# Nanobody design against a Phycisphaerae dihydrofolate reductase

The target is dihydrofolate reductase from Phycisphaerae: MRISLIVAAAENHVIGRDGDLPWHLPADLRYFKNTTMGHPVIMGRRTWESFDGGLPGRRCIVLSRNPQLELEGAATAGSLEEAIQMAGEAEELFIAGGGEIYRIAMEQELADRILLTRIHATVEGDATFSPLDPQVWRCDSRDRRDADDRNEYACSFESWLRS

The starting nanobody, numbered sequentially like the target: EVQLVESGGGLVQTGDSLRLSCAASGSTGSFSNMAWFRQAPGKQRELVARVFRAGLTIYADFAKVRFTISRDTAKQTVYLQMSSLRPEDTAVYYCAVNFGAEEYWGQGTQVTVSS

Backbone model:
Amino acid sequence: MRISLIVAAAENHVIGRDGDLPWHLPADLRYFKNTTMGHPVIMGRRTWESFDGGLPGRRCIVLSRNPQLELEGAATAGSLEEAIQMAGEAEELFIAGGGEIYRIAMEQELADRILLTRIHATVEGDATFSPLDPQVWRCDSRDRRDADDRNEYACSFESWLRS
Amino acid sequence: EVQLVESGGGLVQTGDSLRLSCAASGSTGSFSNMAWFRQAPGKQRELVARVFRAGLTIYADFAKVRFTISRDTAKQTVYLQMSSLRPEDTAVYYCAVNFGAEEYWGQGTQVTVSS
């Protein structure tokens, strides 16, 4: 099973501000939805709540310390270990934030691949995703997308593999 | 190329223990995760246990009490210690490892548990 982190970060490594994204990028949201389609996705409760209308077509597993939590359209797990077990024999498993979940996944060296949307801006925020160590990670591909009237910033869709 | 060699399978009796080994070769890097799977006749392949690079372990419910996965990074080897074996544990046991974006599988080792 391949484990992929999927994350969007600004040039100054910010991923969030006050529990929200500090940008408006429908192209990145579309990239996320298309990339994760048909695969299990692990995320935090705040990240789950940020998706209007849920994420149909994929098994969402939401991490929560509340054992009584029931979510329409998502399963719940009490730990990252439990969530990975619930993913079963999936060919690919995605881990989608927030910052605490990314930190645990990186500390435990879970990921085989990091799909990083690099937003070509410096933005204010209170959550970050640490820069990738080039001794550990190698950029395998990078596809730039310019800003437009619907997408506030230019960004690059990057794929990073462990060296 | 990455090559996996499983060993330690065989015919045993109910209540016995076995230790499976899987030696990985053909890579200069460390593997991100290493796992054991099993497939009984007429059944789907199922995860038994997984161990990650930093030591996190994942077990299937049937394995949590009786089986232990471990790895030896210096030998690039993953182990499955199986205790209190039952006839329902009879299966081909497969080693799987991840290196880069690719997943590699061993040929499997037969475990047969008689009454």

All structures and binding outcomes here are computed predictions, with no experiments behind them.

## CDR2 and CDR3

The first trial is I58Y+Y59D, in the binder's CDR2. I58 rests against the target's helical residues E81, I84 and Q85, while the backbone of Y59 hydrogen-bonds to Q85. Computed binding goes down, and the starting design remains the current lead. The variant has no reliable pose to inspect, so either the larger ring or the new charge near E81 could be responsible.

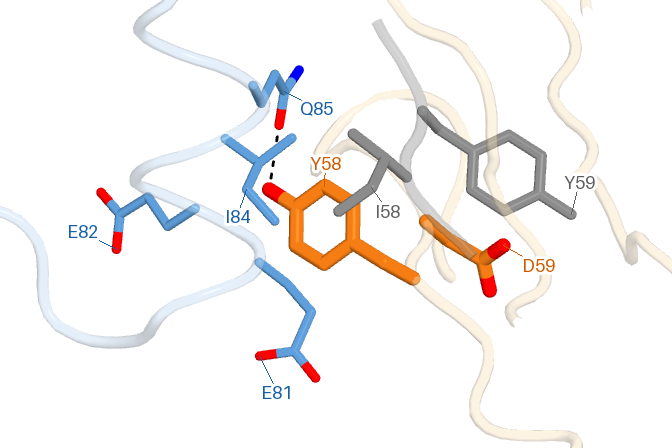
I58Y+Y59D near the target's E81, I84 and Q85, with old side chains in gray, new ones in orange and target residues in blue. These views use one predicted model apiece and draw its polar contacts as dashes; the text counts only contacts that most of the models share.

N98K+G100N moves to CDR3, where N98 lies against the target's D112 and G100 only grazes D112 and R162. The rank is essentially unchanged, and the pair is not kept. K98 touches the target's M1 and hydrogen-bonds to its backbone, while N100 finds no steady partner. Binder R50 gains a salt bridge to target E89, but binder E103 loses its own bond to M1, so gains and losses may cancel.

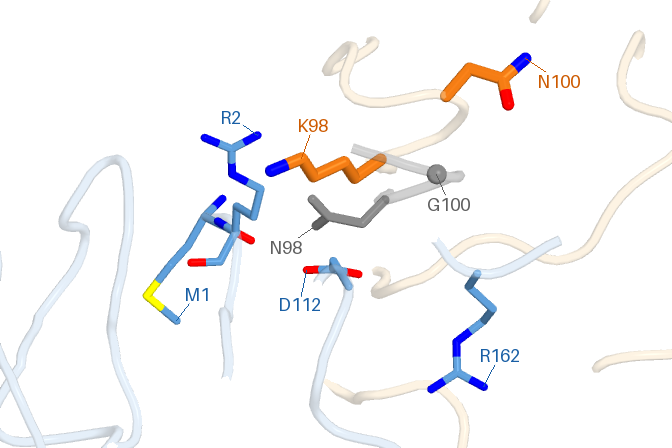
N98K+G100N with the target's M1, R2, D112 and R162.

Back in CDR2, F52Y+L56P changes the residue sitting on the target's I3 and L110 and the one leaning on its E81. The pair is predicted to diminish binding and is dropped. No dependable pose emerges. Proline restricts the backbone and could distort the loop, though this trial cannot separate the two replacements.

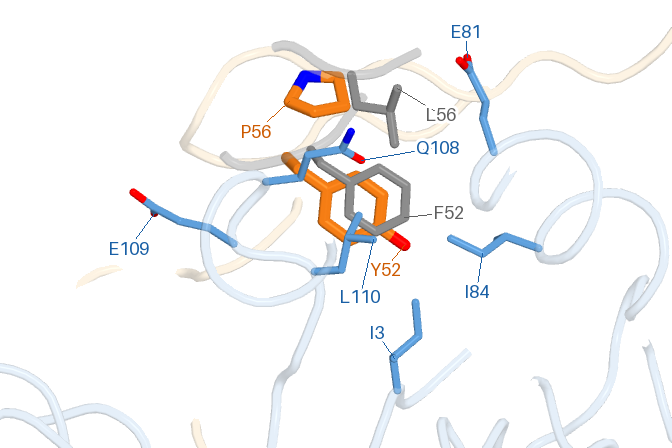
F52Y+L56P near the target's I3, E81, I84 and L110.

I58R, on its own, replaces the isoleucine that meets the target's E81, I84 and Q85. It ranks far lower, with no trustworthy pose. Arginine might seem a natural partner for E81, but a long, charged side chain is probably a poor substitute for a compact hydrophobic one beside I84.

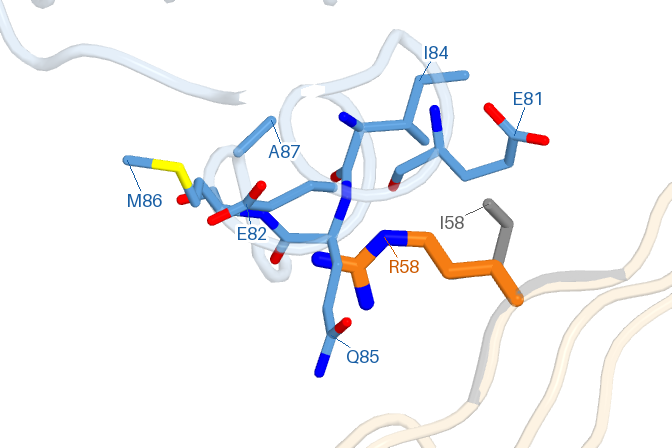
I58R laid onto the earlier design's pose, beside the target's E81, I84 and Q85.

A101G removes the CDR3 methyl group that touches the target's L161. Computed binding holds steady, and the lead keeps its alanine. G101 merely brushes target R2, while binder N33 and N98 gain hydrogen bonds to the backbone of M1. The L161 contact appears dispensable, or at least easy to offset.

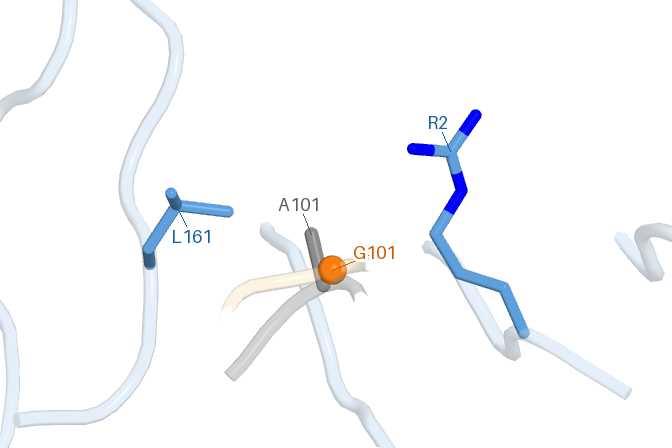
A101G with the target's R2 and L161.

## Around the target's M1, I3 and D112

S32D+E103Y alters two hydrogen-bonding residues: S32 in CDR1 bonds to the target's D112, and E103 in CDR3 to the backbone of its M1. The variant ranks lower and is set aside. There is no convincing pose, but D32 would put a negative charge beside another, and Y103 gives up the carboxylate that engaged M1. Either could matter.

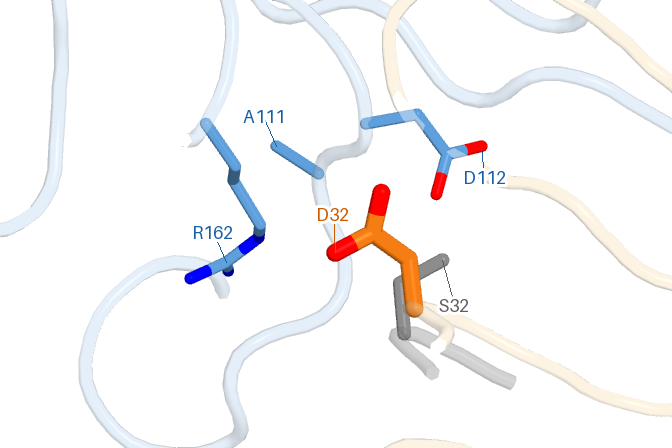
S32D, from S32D+E103Y, near the target's A111, D112 and R162.

F52Y+I58F changes the binder's contact with I3 and L110 along with its contact with E81, I84 and Q85. Predicted binding is about the same, so the lead stays. Both new rings keep their predecessors' partners. Binder L47 and R50 gain packing and a salt bridge, respectively, with target E89, while binder D61 loses its hydrogen bond to Q85. Tyrosine is evidently tolerated at 52, which points suspicion toward the proline in F52Y+L56P.

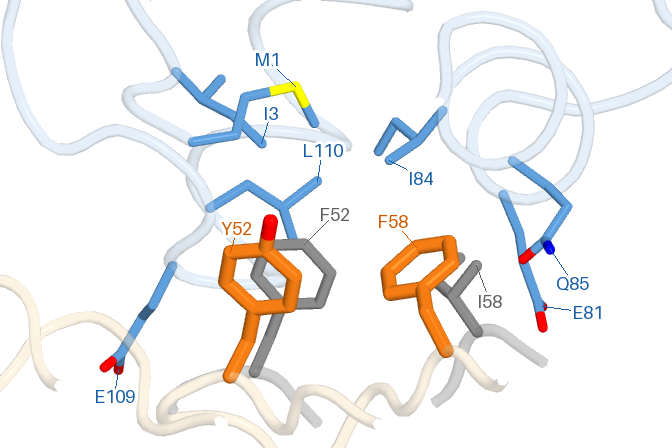
F52Y+I58F with the target's I3, L110, E81, I84 and Q85.

F52N+Y59N puts asparagine in place of the ring on the target's I3 and L110, and of the tyrosine whose backbone bonds to Q85. Computed binding goes down sharply, and no pose can be trusted. A small polar side chain at 52 would cover that hydrophobic patch poorly, although Y59N may share the blame.

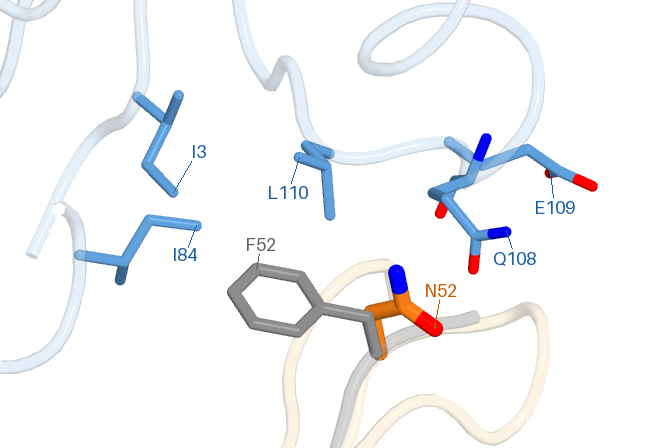
F52N, from F52N+Y59N, laid onto the earlier design's pose near the target's I3, I84 and L110.

F52Y+G100E revisits the ring on I3 and L110, and adds a side chain to the CDR3 glycine that skims D112 and R162. The pair is predicted to boost binding and becomes the current lead. Y52 keeps the same partners, and E100 forms a salt bridge with the target's R138. Binder S32 now also presses against D112, and the changes at E89 and Q85 seen with F52Y+I58F recur. The new reach from position 100 is a plausible source of the gain, but neither replacement is tested alone.

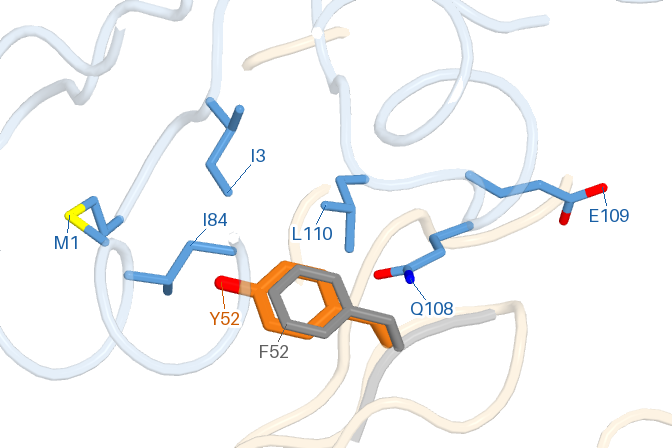
F52Y, from F52Y+G100E, with the target's I3, I84 and L110.

N33Q lengthens a CDR1 side chain that only just reaches the target's M1 and D112. Computed binding goes up, and Q33 joins the lead. It hydrogen-bonds to both the M1 backbone and D112, probably because the extra methylene brings its amide within range. Binder A101 also settles against D112, while N98 gives up a bond to M1.

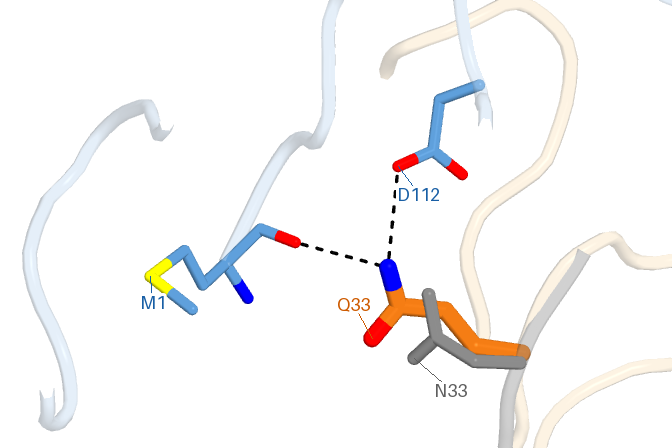
N33Q with the target's M1 and D112.

## CDR1 and its neighbors

S32N+R50Y replaces the serine that touches and hydrogen-bonds to the target's D112, and the CDR2 arginine salt-bridged to its E89. The design ranks much lower and yields no reliable pose. Tyrosine cannot make that salt bridge, and asparagine may fit poorly where serine sat; the pair leaves both explanations open.

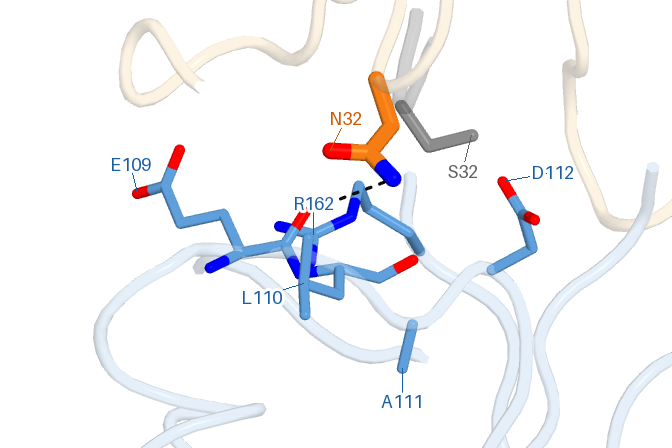
S32N, from S32N+R50Y, near the target's A111, D112 and R162.

S32K+A101Y changes that same serine, plus the alanine that now contacts the target's R2 and D112 and bonds to R2 through its backbone. This is predicted to diminish binding greatly, again without a credible pose. Lysine could in principle pair with D112, but both new side chains are much larger than the old ones, so crowding is a reasonable guess.

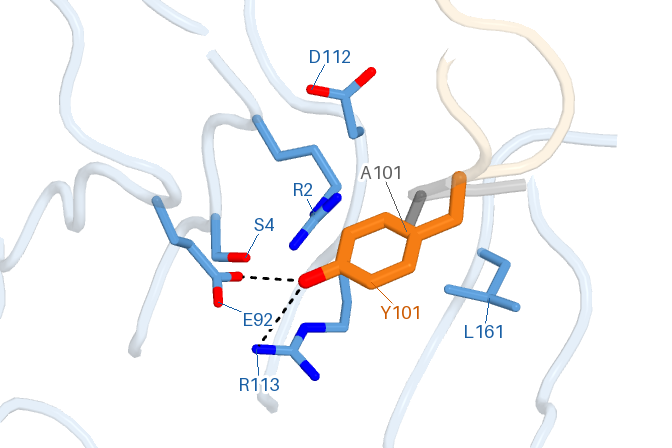
A101Y, from S32K+A101Y, near the target's R2, D112, R113 and L161.

S32N+Y52E changes the binder's link to D112 and its ring on I3 and L110. Computed binding goes down steeply, and the lead is unchanged. The nanobody adopts a different pose, with N32 hydrogen-bonding to the target's D52 and binder E52 uncomfortably close to the like-charged target D20. A carboxylate probably suits the original hydrophobic patch badly, though S32N, present in both this pair and S32N+R50Y, may contribute.

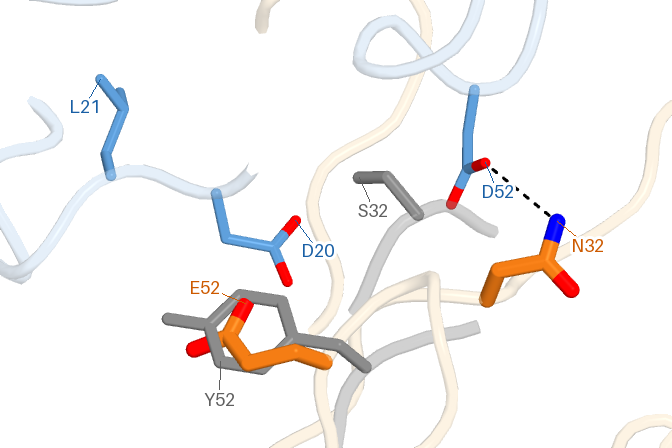
S32N+Y52E with the old binder laid onto the new pose, near the target's D20, L21 and D52.

## The target's termini and hydrophobic patch

N98W+E102Q acts on CDR3, where N98 now touches and hydrogen-bonds to the target's D112 and E102 lightly brushes its R2. The rank hardly moves, and neither replacement is kept. W98 lies against M1, and Q102 has no lasting contact. Binder S32 loses its packing on D112, R53 its salt bridge to E109, and E103 its bond to M1. The contacts do not readily explain why these losses cost so little.

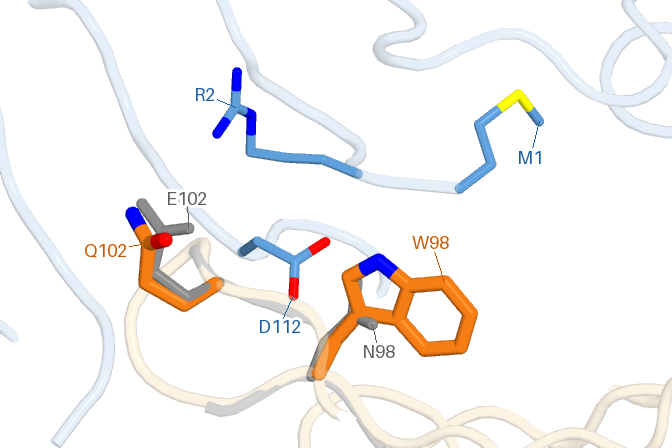
N98W+E102Q with the target's M1, R2 and D112.

Y52W+E102K enlarges the ring on the target's I3 and L110 and reverses the charge of the residue grazing R2. The variant ranks higher and takes over as the current lead. W52 retains both partners, extends to I84 and hydrogen-bonds to the backbone of L110. Binder N98 regains its bond to M1, while R53 leaves R162 and A101 loses its backbone bond to R2. Since K102 has no stable target contact, the indole's broader surface and NH donor are the likelier explanation, though the two replacements are not separated.

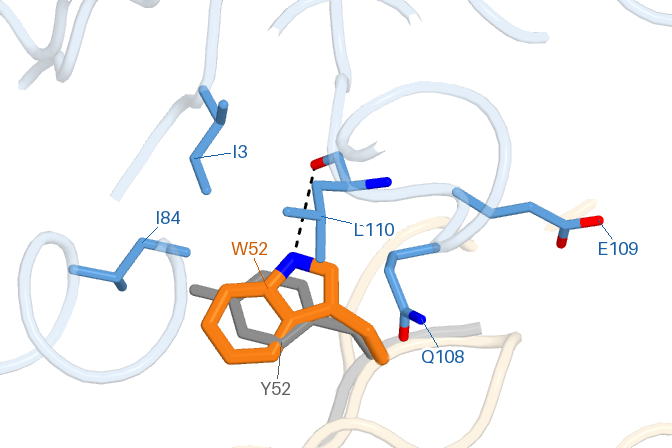
Y52W, from Y52W+E102K, with the target's I3, I84 and L110.

E100Y replaces the glutamate that salt-bridges to the target's R138, touches S163 and makes a backbone-to-backbone hydrogen bond with R162. Computed binding stays level, so E100 remains. Y100 preserves the backbone bond, hydrogen-bonds to R138 and spreads across R138, L161, R162 and S163. A negative charge thus seems optional here, with wider packing apparently able to stand in for it.

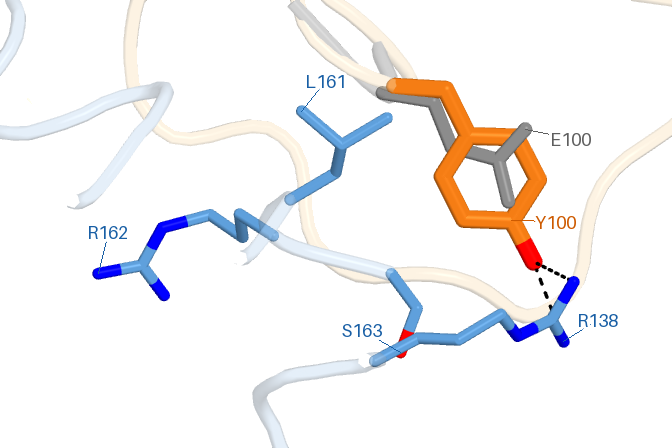
E100Y with the target's R138, L161, R162 and S163.

S30E introduces an acid at a CDR1 position in glancing contact with the target's R162 and S163. Predicted binding shows no real change, and the serine stays. E30 forms no persistent contact despite the nearby arginine, suggesting that the position is peripheral. Binder R53 and I58 lose their packing on E109 and I84, respectively, at no evident cost.

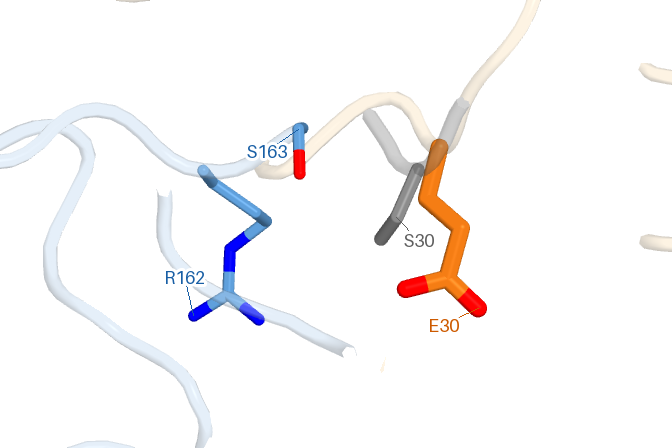
S30E near the target's R162 and S163.

I58F now comes alone, replacing an isoleucine that rests on the target's I84 and Q85. It is predicted to diminish binding and is not kept. F58 touches only Q85, and binder Y59 loses its backbone bond to that residue, although S32 gains contact with R162. This replacement was tolerated alongside Y52, so one inference is that the ring fits less well once the larger W52 also reaches I84.

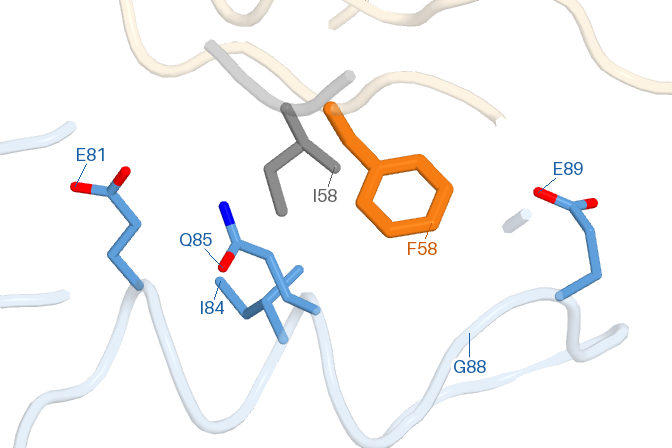
I58F with the target's E81, I84 and Q85.

## What this target wants

The best design overall is the lead that emerges from Y52W+E102K. It differs from the start by N33Q+F52W+G100E+E102K, ranks far higher, and has a confidently predicted interface.

Its sequence: EVQLVESGGGLVQTGDSLRLSCAASGSTGSFSQMAWFRQAPGKQRELVARVWRAGLTIYADFAKVRFTISRDTAKQTVYLQMSSLRPEDTAVYYCAVNFEAKEYWGQGTQVTVSS

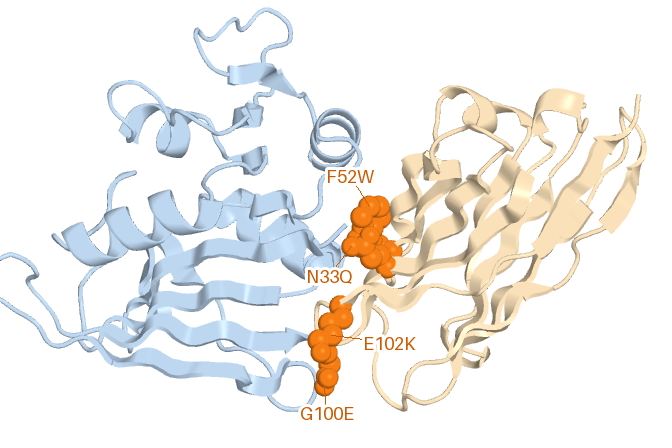
The whole final complex, with the target in pale blue, the binder in pale orange and side chains that differ from the start as orange spheres.

The predictions favor a large aromatic at binder position 52, with tryptophan covering the target's I3, I84 and L110 and bonding to the L110 backbone. Beside it, they favor compact, hydrophobic I58 against I84 and Q85, with the backbone of Y59 bonded to Q85.

Around the target's M1 and D112, the models favor hydrogen-bonding side chains of the right length: a small S32 and the longer amide of Q33, supported by N98 and E103. At binder position 100, glutamate and tyrosine do about equally well, both reaching target R138. Binder R50 and R53 supply positive partners for target E89 and E109, although the R53 bridge appears expendable. Positions 30, 98 and 102 seem comparatively forgiving.

The clearest things to avoid are arginine at 58 and, alongside W52, phenylalanine there. The predictions also disfavor variants with a small polar or acidic residue at 52, proline at 56, tyrosine at 50, 58, 101 or 103, or replacements of S32 or Y59. Those were tried only in pairs, so they are cautions rather than individual verdicts.